User: A histidine on one helix of UreE, a urease accessory protein from a Poribacteria bacterium, hydrogen-bonds to two side chains of a 74-residue minibinder. UreE is the target.

Target sequence: MIVVEKIITTPRDLFSSERDSLPLDWEARQKCRQRLKTVAGREVGLALPTGTVLSPGDVLYRDEEVEIVIEGVDEKVIVMHPQTRKEFGLACHQIGNLHRPIGFDGDAILIPYEPVLEKQFERFGFKYTLERRIFTHASRQTLPHSHVR

Starting binder: GYEDLTEEEQIEAFLEAAEEFLEDPEEVTFPFDEGSSEALFAILQYLMPGVSLTLTYDEETDTFTVTKDEDYNQ

Co-folded model of the target and the binder:
């Protein structure tokens, strides 16, 4: 079993014979401690620092034989198009109040599907669509524990 | 305080905090609730790619602070 304690951030200094992947949805990418099986059937144990959020494209392991990369999966998302600065602020404020992760694509706000948010967006008359997309967190961390006490 | 503001005033304070940090990114403390603070933090991370930011909570003041991390090893 390959044990992963950190994301590889150094530039590639060798080529791997194989590229393997871990396809994970938005929720699984927040689980810093879990046991997974790659597409090629390799067992991987994540032991990442608490609060780590994985993004599509993150490299978990690299040697001359294999590179293991996080992949996103298509999942149901709300894509909201704010028409004004105030719509943007209201939408983000409401998403935060529901503790949903938030993502961005250009001027659009992306949220993993939540029926309560959809109803709120309809009630406010916000322009949105329901799409199947790879969701990427805007924040690489969930709210950290306080260190000032 | 913030909770005494109307929803419209709260949204304006939220947007002003984001704009203040973008103009002079060092440290901003705000009395927003946890969810609003997480949303603001996500916005700032999106608008400032390549900048390391930290969100902290102070129980004594019931406030959240966004800080630009110093780059010691980059």
């Amino acid at each position: 079993m390959i044990v992963v304690e950190k994301i590889i951030t150094t530039p590639r200094d060798l080529f791997s014979s194989e590229r393997d992947s871990l396809p994970l949805d938005w929720e699984a990418r927040q689980k810093c401690r879990q046991r997974l099986k790659t597409v090629a059937g390799r067992e991987v144990g994540l032991a990442l620092p608490t609060g780590t959020v994985l993004s599509p494209g993150d490299v978990l392991y690299r040697d001359e034989e294999v590179e293991i990369v996080i992949e996103g999966v298509d999942e149901k998302v709300i894509v909201m198009h704010p028409q004004t600065r105030k719509e943007f602020g209201l939408a983000c404020h409401q998403i935060g109040n529901l503790h949903r992760p938030i993502g961005f694509d250009g001027d659009a706000i992306l949220i993993p599907y939540e029926p309560v948010l959809e109803k709120q967006f309809e009630r406010f008359g916000f322009k949105y669509t329901l799409e199947r997309r790879i969701f990427t967190h805007a924040s690489r961390q969930t709210l950290p524990h306080s260190h000032v006490r | 305080g913030y909770e005494d503001l109307t929803e419209e005033e709260q949204i304006e304070a939220f947007l002003e905090a984001a704009e203040e940090f973008l103009e002079d990114p060092e440290e901003v403390t705000f009395p927003f609730d946890e969810g609003s603070s997480e949303a603001l933090f996500a916005i700032l991370q999106y608008l400032m790619p390549g900048v390391s930011l930290t969100l902290t909570y102070d129980e004594e003041t019931d406030t959240f602070t966004v800080t630009k991390d110093e780059d010691y090893n980059q």

What surrounds that histidine?

Model: Every structure and every effect on binding here is a computed prediction, not a measurement. The histidine is target H93. The binder's first helix lies along target R85 to Q94, while its second reaches from F88 and C92 across to the target loop carrying S139 and L143. Two binder strands also meet L143. All mutations are in the binder, and residues numbered 85 or higher belong to the target.

User: Binder A39, in the second helix, grazes target C92 and G96, and L55, in the second strand, rests on L143. Does A39D/L55F leave the predicted affinity intact?

Model: No, predicted affinity drops, and the candidate cannot be placed reliably on the target. Aspartate may bring a charge into a poorly solvated spot, or phenylalanine may crowd L143.

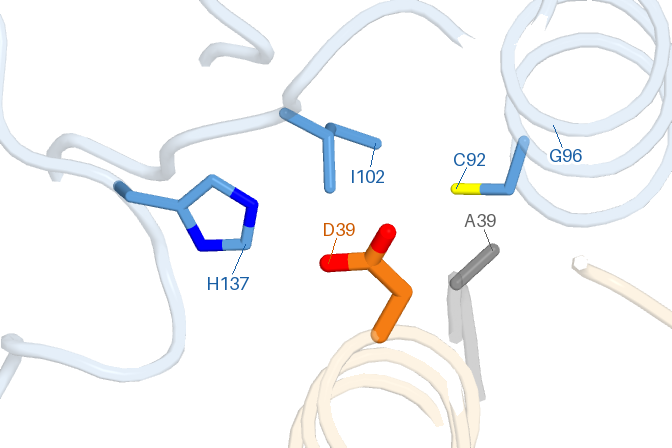
A39D near target C92, G96 and I102, with the old side chain gray, the new one orange and target residues blue. These views use one predicted model apiece and draw its polar contacts as dashes; a bond that most other predictions lack is treated as absent in the text.

User: In the second helix, E38 lies against target L143, while A42 just reaches F104, A138 and S139. Does modelled binding survive E38L/A42I intact?

Model: No, it is predicted to weaken, with no dependable pose. Isoleucine may need more room than alanine leaves, but the two mutations cannot be judged separately.

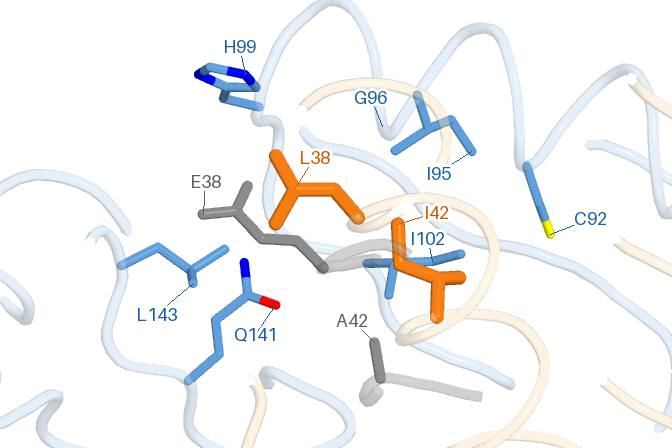
E38L/A42I with target C92, I102, Q141 and L143.

User: Q45, in the same helix, touches target S139 and hydrogen-bonds to it. Tell me whether Q45Y is expected to bind better or worse than the running best.

Model: Worse, by the prediction, and its placement is uncertain. A rigid aromatic ring probably cannot reproduce the polar contact that flexible glutamine makes.

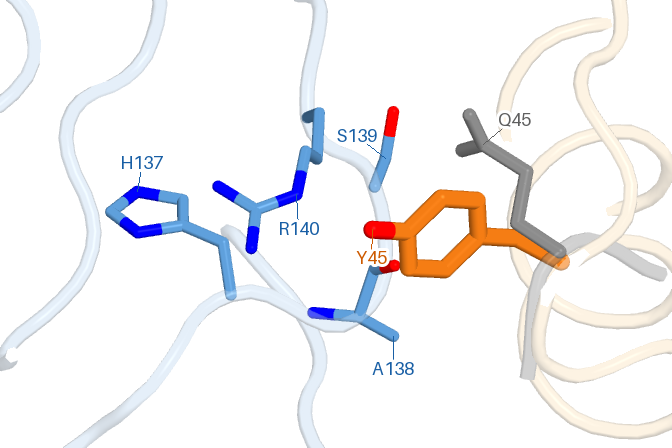
Q45Y laid onto the earlier design's pose, beside target A138, S139 and R140.

User: First-helix E19 forms a salt bridge with target R85, E38 meets L143, and loop residue E59 brushes V148. Real talk, is E19M/E38L/E59L bad news for predicted binding?

Model: Yes, computed binding suffers, and no clear pose emerges. Methionine cannot pair with the charge of R85, which may matter, although three acids disappear together.

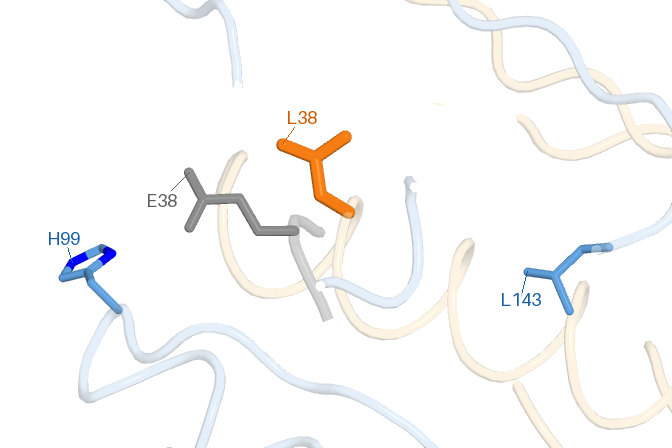
E38L beside target H99 and L143.

User: First-helix E12 also pairs with target R85, and second-helix G35 skims G96, N97 and H99. Does E12F/G35A preserve the computed affinity?

Model: No, computed affinity falls, and the new contacts are unresolved. Either losing the salt bridge or adding a methyl group where the helix approaches the target could be responsible.

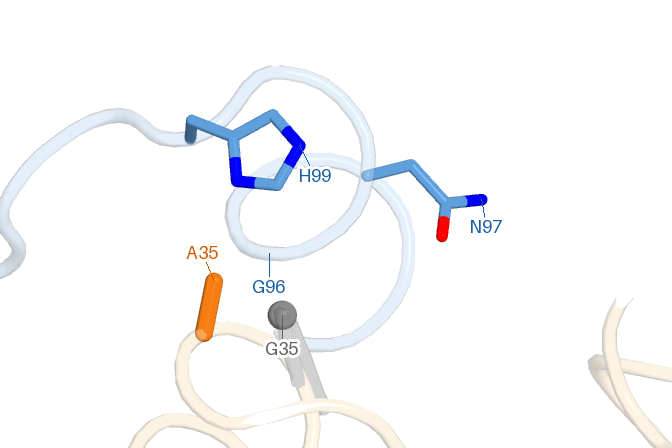
G35A with target G96, N97 and H99.

User: L15, in the first helix, sits against target R85 and G89, and E34, in the second, against L143. Does predicted binding survive L15P/E34Q?

Model: No, it weakens in the prediction, without a trustworthy pose. Proline lacks the backbone hydrogen that a helix needs, so it is a plausible cause, though E34Q may contribute.

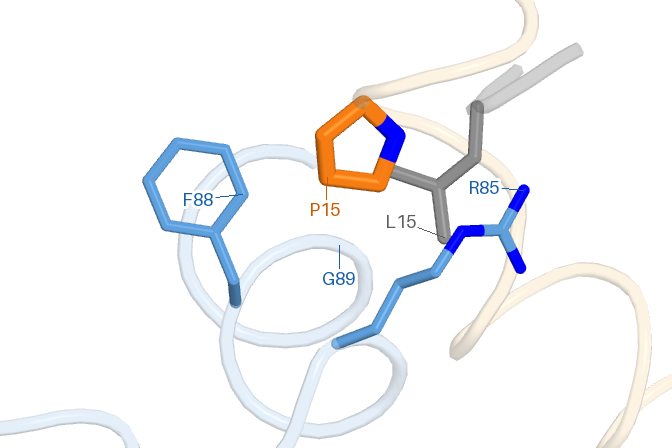
L15P laid onto the earlier design's pose, near target R85, F88 and G89.

User: Binder loop residue D33 makes only glancing contact with target N97. Is D33V predicted to bind better or worse than the running best?

Model: Worse, with no reliable bound model. So faint a contact does not explain the result; aspartate might instead help shape the loop leading into the second helix.

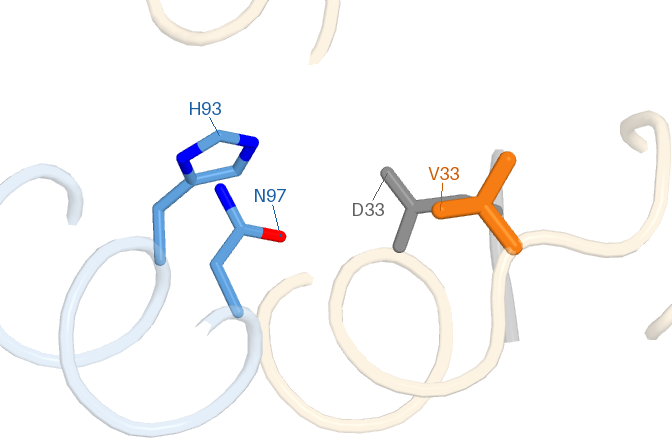
D33V near target H93 and N97.

User: L15 leans on target R85 and G89, and E19 pairs with the charge of R85. Is L15S/E19N bad news for modelled binding?

Model: Yes, modelled binding suffers, and the candidate finds no convincing position. Both mutations plausibly remove support around R85, one nonpolar and one electrostatic. The starting design remains the running best.

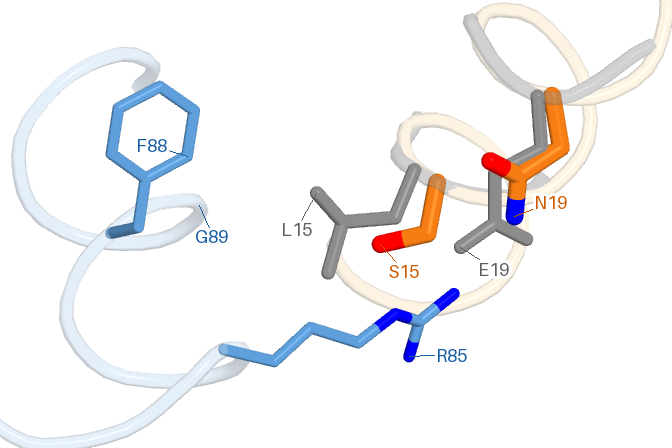
L15S/E19N laid onto the earlier design's pose, with target R85, F88 and G89.

User: Binder E38 and L55 both touch target L143. Does E38Q/L55I leave the predicted affinity intact?

Model: Predicted affinity actually increases, by a large margin, and this candidate becomes the running best. Q38 hydrogen-bonds to the backbone of target Q141 and L143 and nestles against T142 and L143, while I55 keeps the L143 contact. Elsewhere, binder E34 meets H145 and bonds to its backbone, and F41 reaches S139. Together, a neutral amide and a differently branched strand residue seem to seat the target loop better.

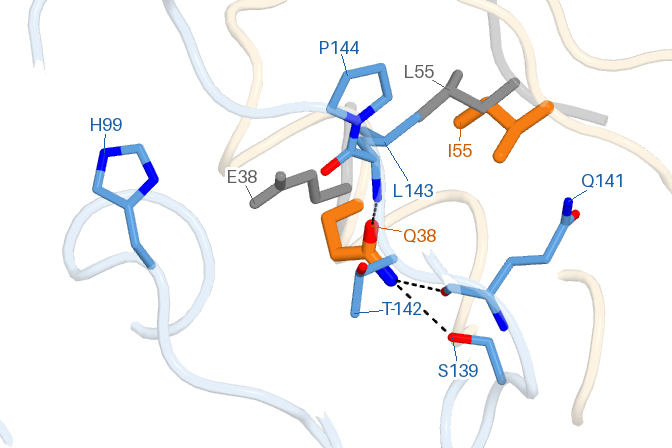
E38Q/L55I with target Q141, T142 and L143.

User: A39 now lightly touches target C92, G96 and I102. Does computed binding survive A39T intact?

Model: No, it is predicted to weaken. T39 makes fuller contact with C92 and I102, but the hydrogen bonds from binder E34 to H145 and from S36 to H93 vanish. The larger side chain may nudge the helix out of place.

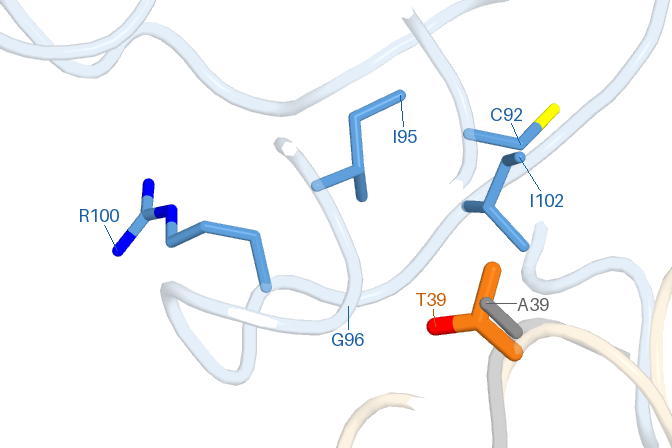
A39T among target C92, G96 and I102.

User: Q38 bonds to the backbone of target Q141 and L143 and touches T142 and L143. Tell me whether Q38M leaves predicted binding better or worse than the running best.

Model: Better in the prediction, so M38 is carried forward. It gives up those hydrogen bonds but still lies against T142 and L143. Binder Y57 gains contact with H147, while E34 lets go of H145. A flexible nonpolar chain may fit this loop without the cost of stripping water from a polar group.

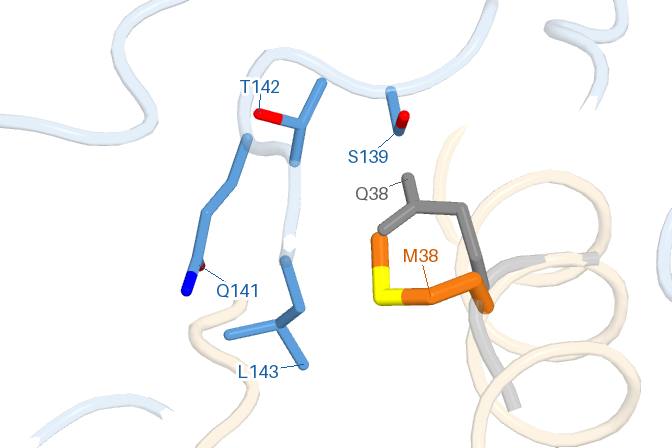
Q38M beside target Q141, T142 and L143.

User: E34 rests on target L143, and S36, also in the second helix, hydrogen-bonds to H93. Real talk, is E34Q/S36F bad news for expected binding?

Model: Yes, predicted binding suffers badly. Phenylalanine cannot keep serine's hydrogen bond, but without a credible pose, contacts cannot explain the loss. E34Q now appears in two losing candidates, though never alone.

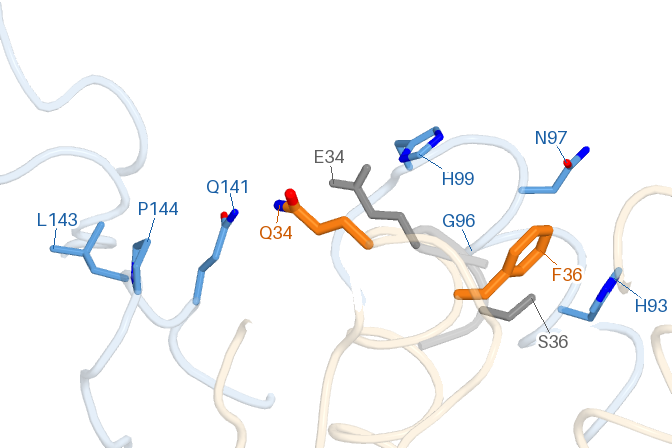
E34Q/S36F with target H93, N97 and L143.

User: In the first helix, E8 now only grazes target K86, I11 touches G89, L90 and H93, and F14 covers G89, C92 and H93. Does E8M/I11V/F14H leave the modelled affinity intact?

Model: No, modelled affinity drops sharply. M8 finds L90 and V11 keeps isoleucine's partners, but H14 retains only H93. Binder Y2 and S36 lose their hydrogen bonds to H93, and M38 loses T142, although E7 gains H93 and Y46 gains F88. A smaller, polar ring at position 14 may cover the target helix poorly, but that mutation is not isolated.

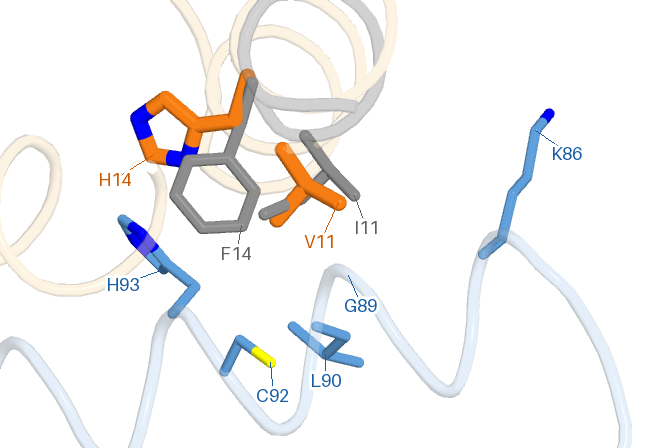
I11V/F14H with target G89, L90, C92 and H93.

User: I55 touches target Q141 and L143, and its backbone hydrogen-bonds to Q141. Does predicted binding survive I55L intact?

Model: No, it is computed to weaken. Leucine keeps the backbone bond and the L143 contact but stops packing against Q141. Isoleucine branches nearer the backbone, which generally suits strands and may fill this space better.

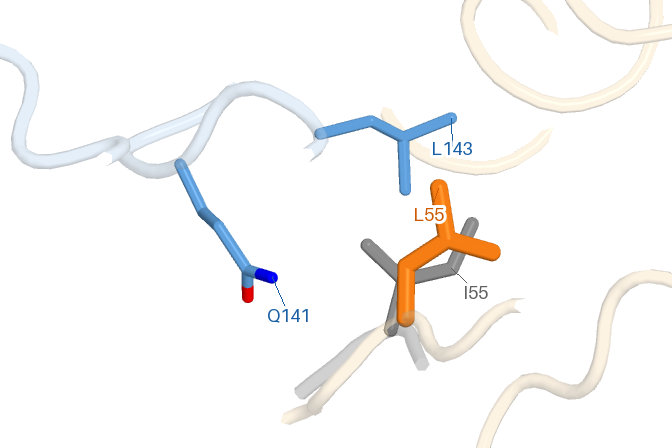
I55L beside target Q141 and L143.

User: Second-helix I43 sits against target F88 and C92. Is I43V predicted to bind better or worse than the running best?

Model: Neither; predicted binding looks about equal, and the running best keeps I43. Valine reaches the same two residues, so the extra carbon seems dispensable, although binder E34 loses contact with L143.

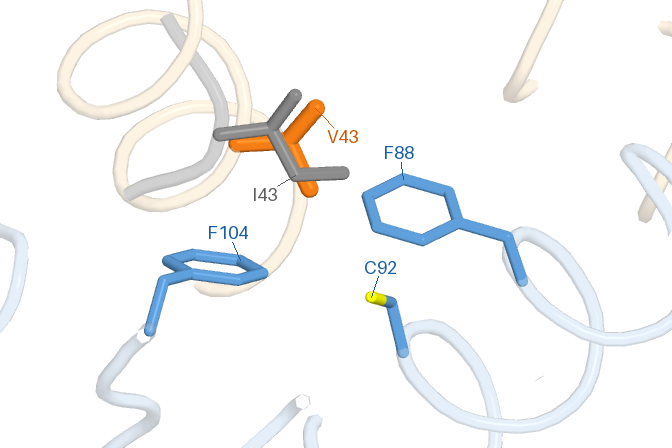
I43V with target F88, C92 and F104.

User: S36 hydrogen-bonds to target H93, and I43 meets F88 and C92. Is S36F/I43V bad news for computed binding?

Model: No, good news: computed binding rises, and both mutations are kept. F36 lies against C92 and H93, and V43 against F88 and F104. Binder E7 gains contact with H93 as Y2 and F14 lose theirs, and Y57 leaves H147. Since I43V alone is neutral, S36F probably drives the gain, at least alongside valine, by covering the target helix with its ring. The loss with E34Q/S36F therefore does not mean that position 36 needs a hydrogen bond.

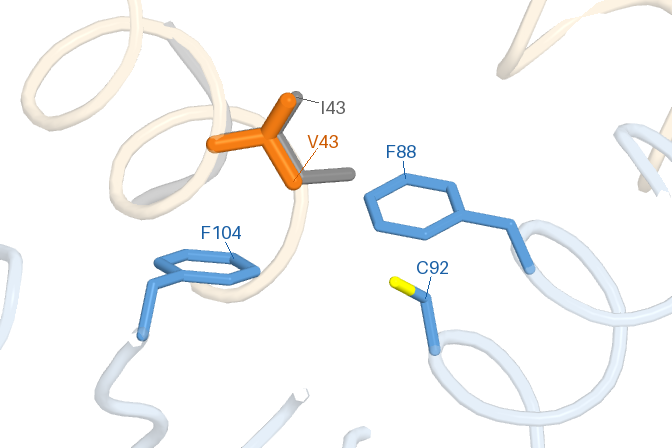
I43V near target F88, C92 and F104.

User: I11 contacts target G89, L90 and H93, loop residue P31 has no lasting target contact, and E34 now just skims L143 through S146. Does I11V/P31A/E34F leave the predicted affinity intact?

Model: Predicted affinity actually increases, and all three join the running best. F34 settles against L143, H145 and V148. V11 keeps the same partners, A31 still makes no steady contact, and binder E7 gains L90. Aromatic packing on the target loop is a plausible explanation, but the three mutations are not separated.

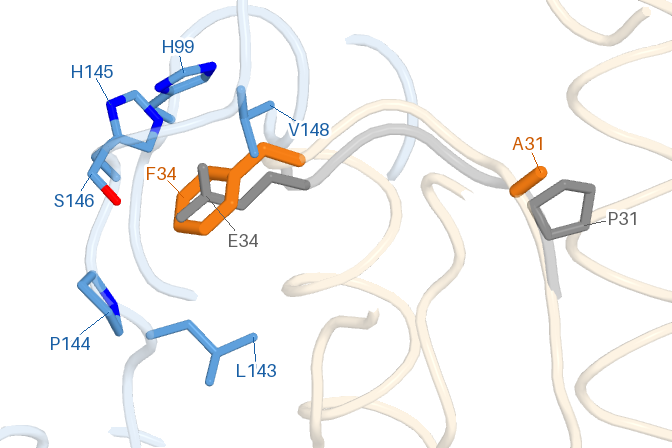
P31A/E34F with target L143, H145 and V148.

User: L15 rests on target R85 and G89. In the second helix, F41 touches S139 and Q141, and A42 brushes I102, F104, A138 and S139. Does modelled binding survive L15W/F41V/A42V?

Model: No, it is predicted to weaken greatly, leaving no reliable pose. Tryptophan at 15 or valine at 42 may crowd the interface, while valine at 41 may fall short of the loop.

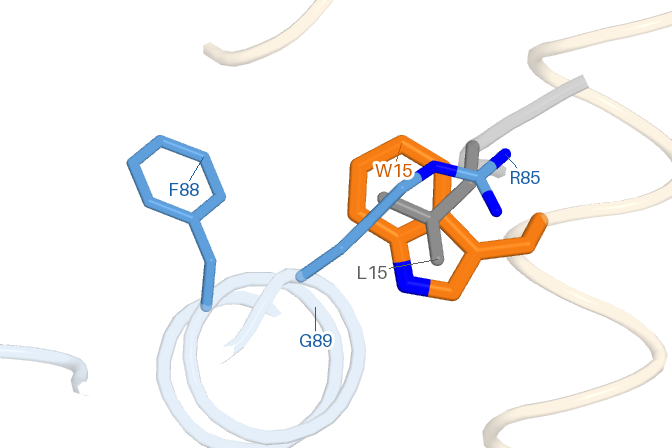
L15W beside target R85, F88 and G89.

User: Which design comes out best overall?

Model: The one carrying I11V/P31A/E34F/S36F/E38M/I43V/L55I. It is predicted to bind far better than the start, and its interface is modelled with confidence.

Final binder: GYEDLTEEEQVEAFLEAAEEFLEDPEEVTFAFDFGFSMALFAVLQYLMPGVSLTITYDEETDTFTVTKDEDYNQ

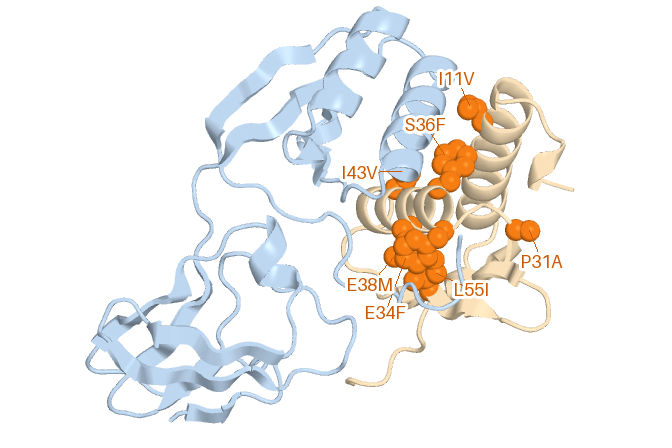
The whole final complex, with the target pale blue, the binder pale orange and side chains that differ from the start as orange spheres.

User: What does this target want from a binder?

Model: The predictions favor nonpolar cover on two patches. At the target loop around L143, single mutations support methionine over glutamine at binder position 38 and isoleucine over leucine at 55. Binder F34, F41 and F64 add aromatic contacts there. On the target helix from F88 to H93, the favored design uses phenylalanines at 14 and 36 and aliphatic side chains at 11, 15 and 43, with valine sufficient at 43.

Polar contacts border those patches: binder E12 and E19 pair with target R85, E8 with K86, E7 with Q94 and Q10 with H93. Binder Y46 lies on F104 and bonds to the backbone of G106.

The predictions argue directly against A39T, Q45Y and D33V. More tentatively, since the evidence comes from combined mutations, they favor keeping positions 35 and 42 small, retaining F14, L15 and F41, and preserving the acids that face target R85.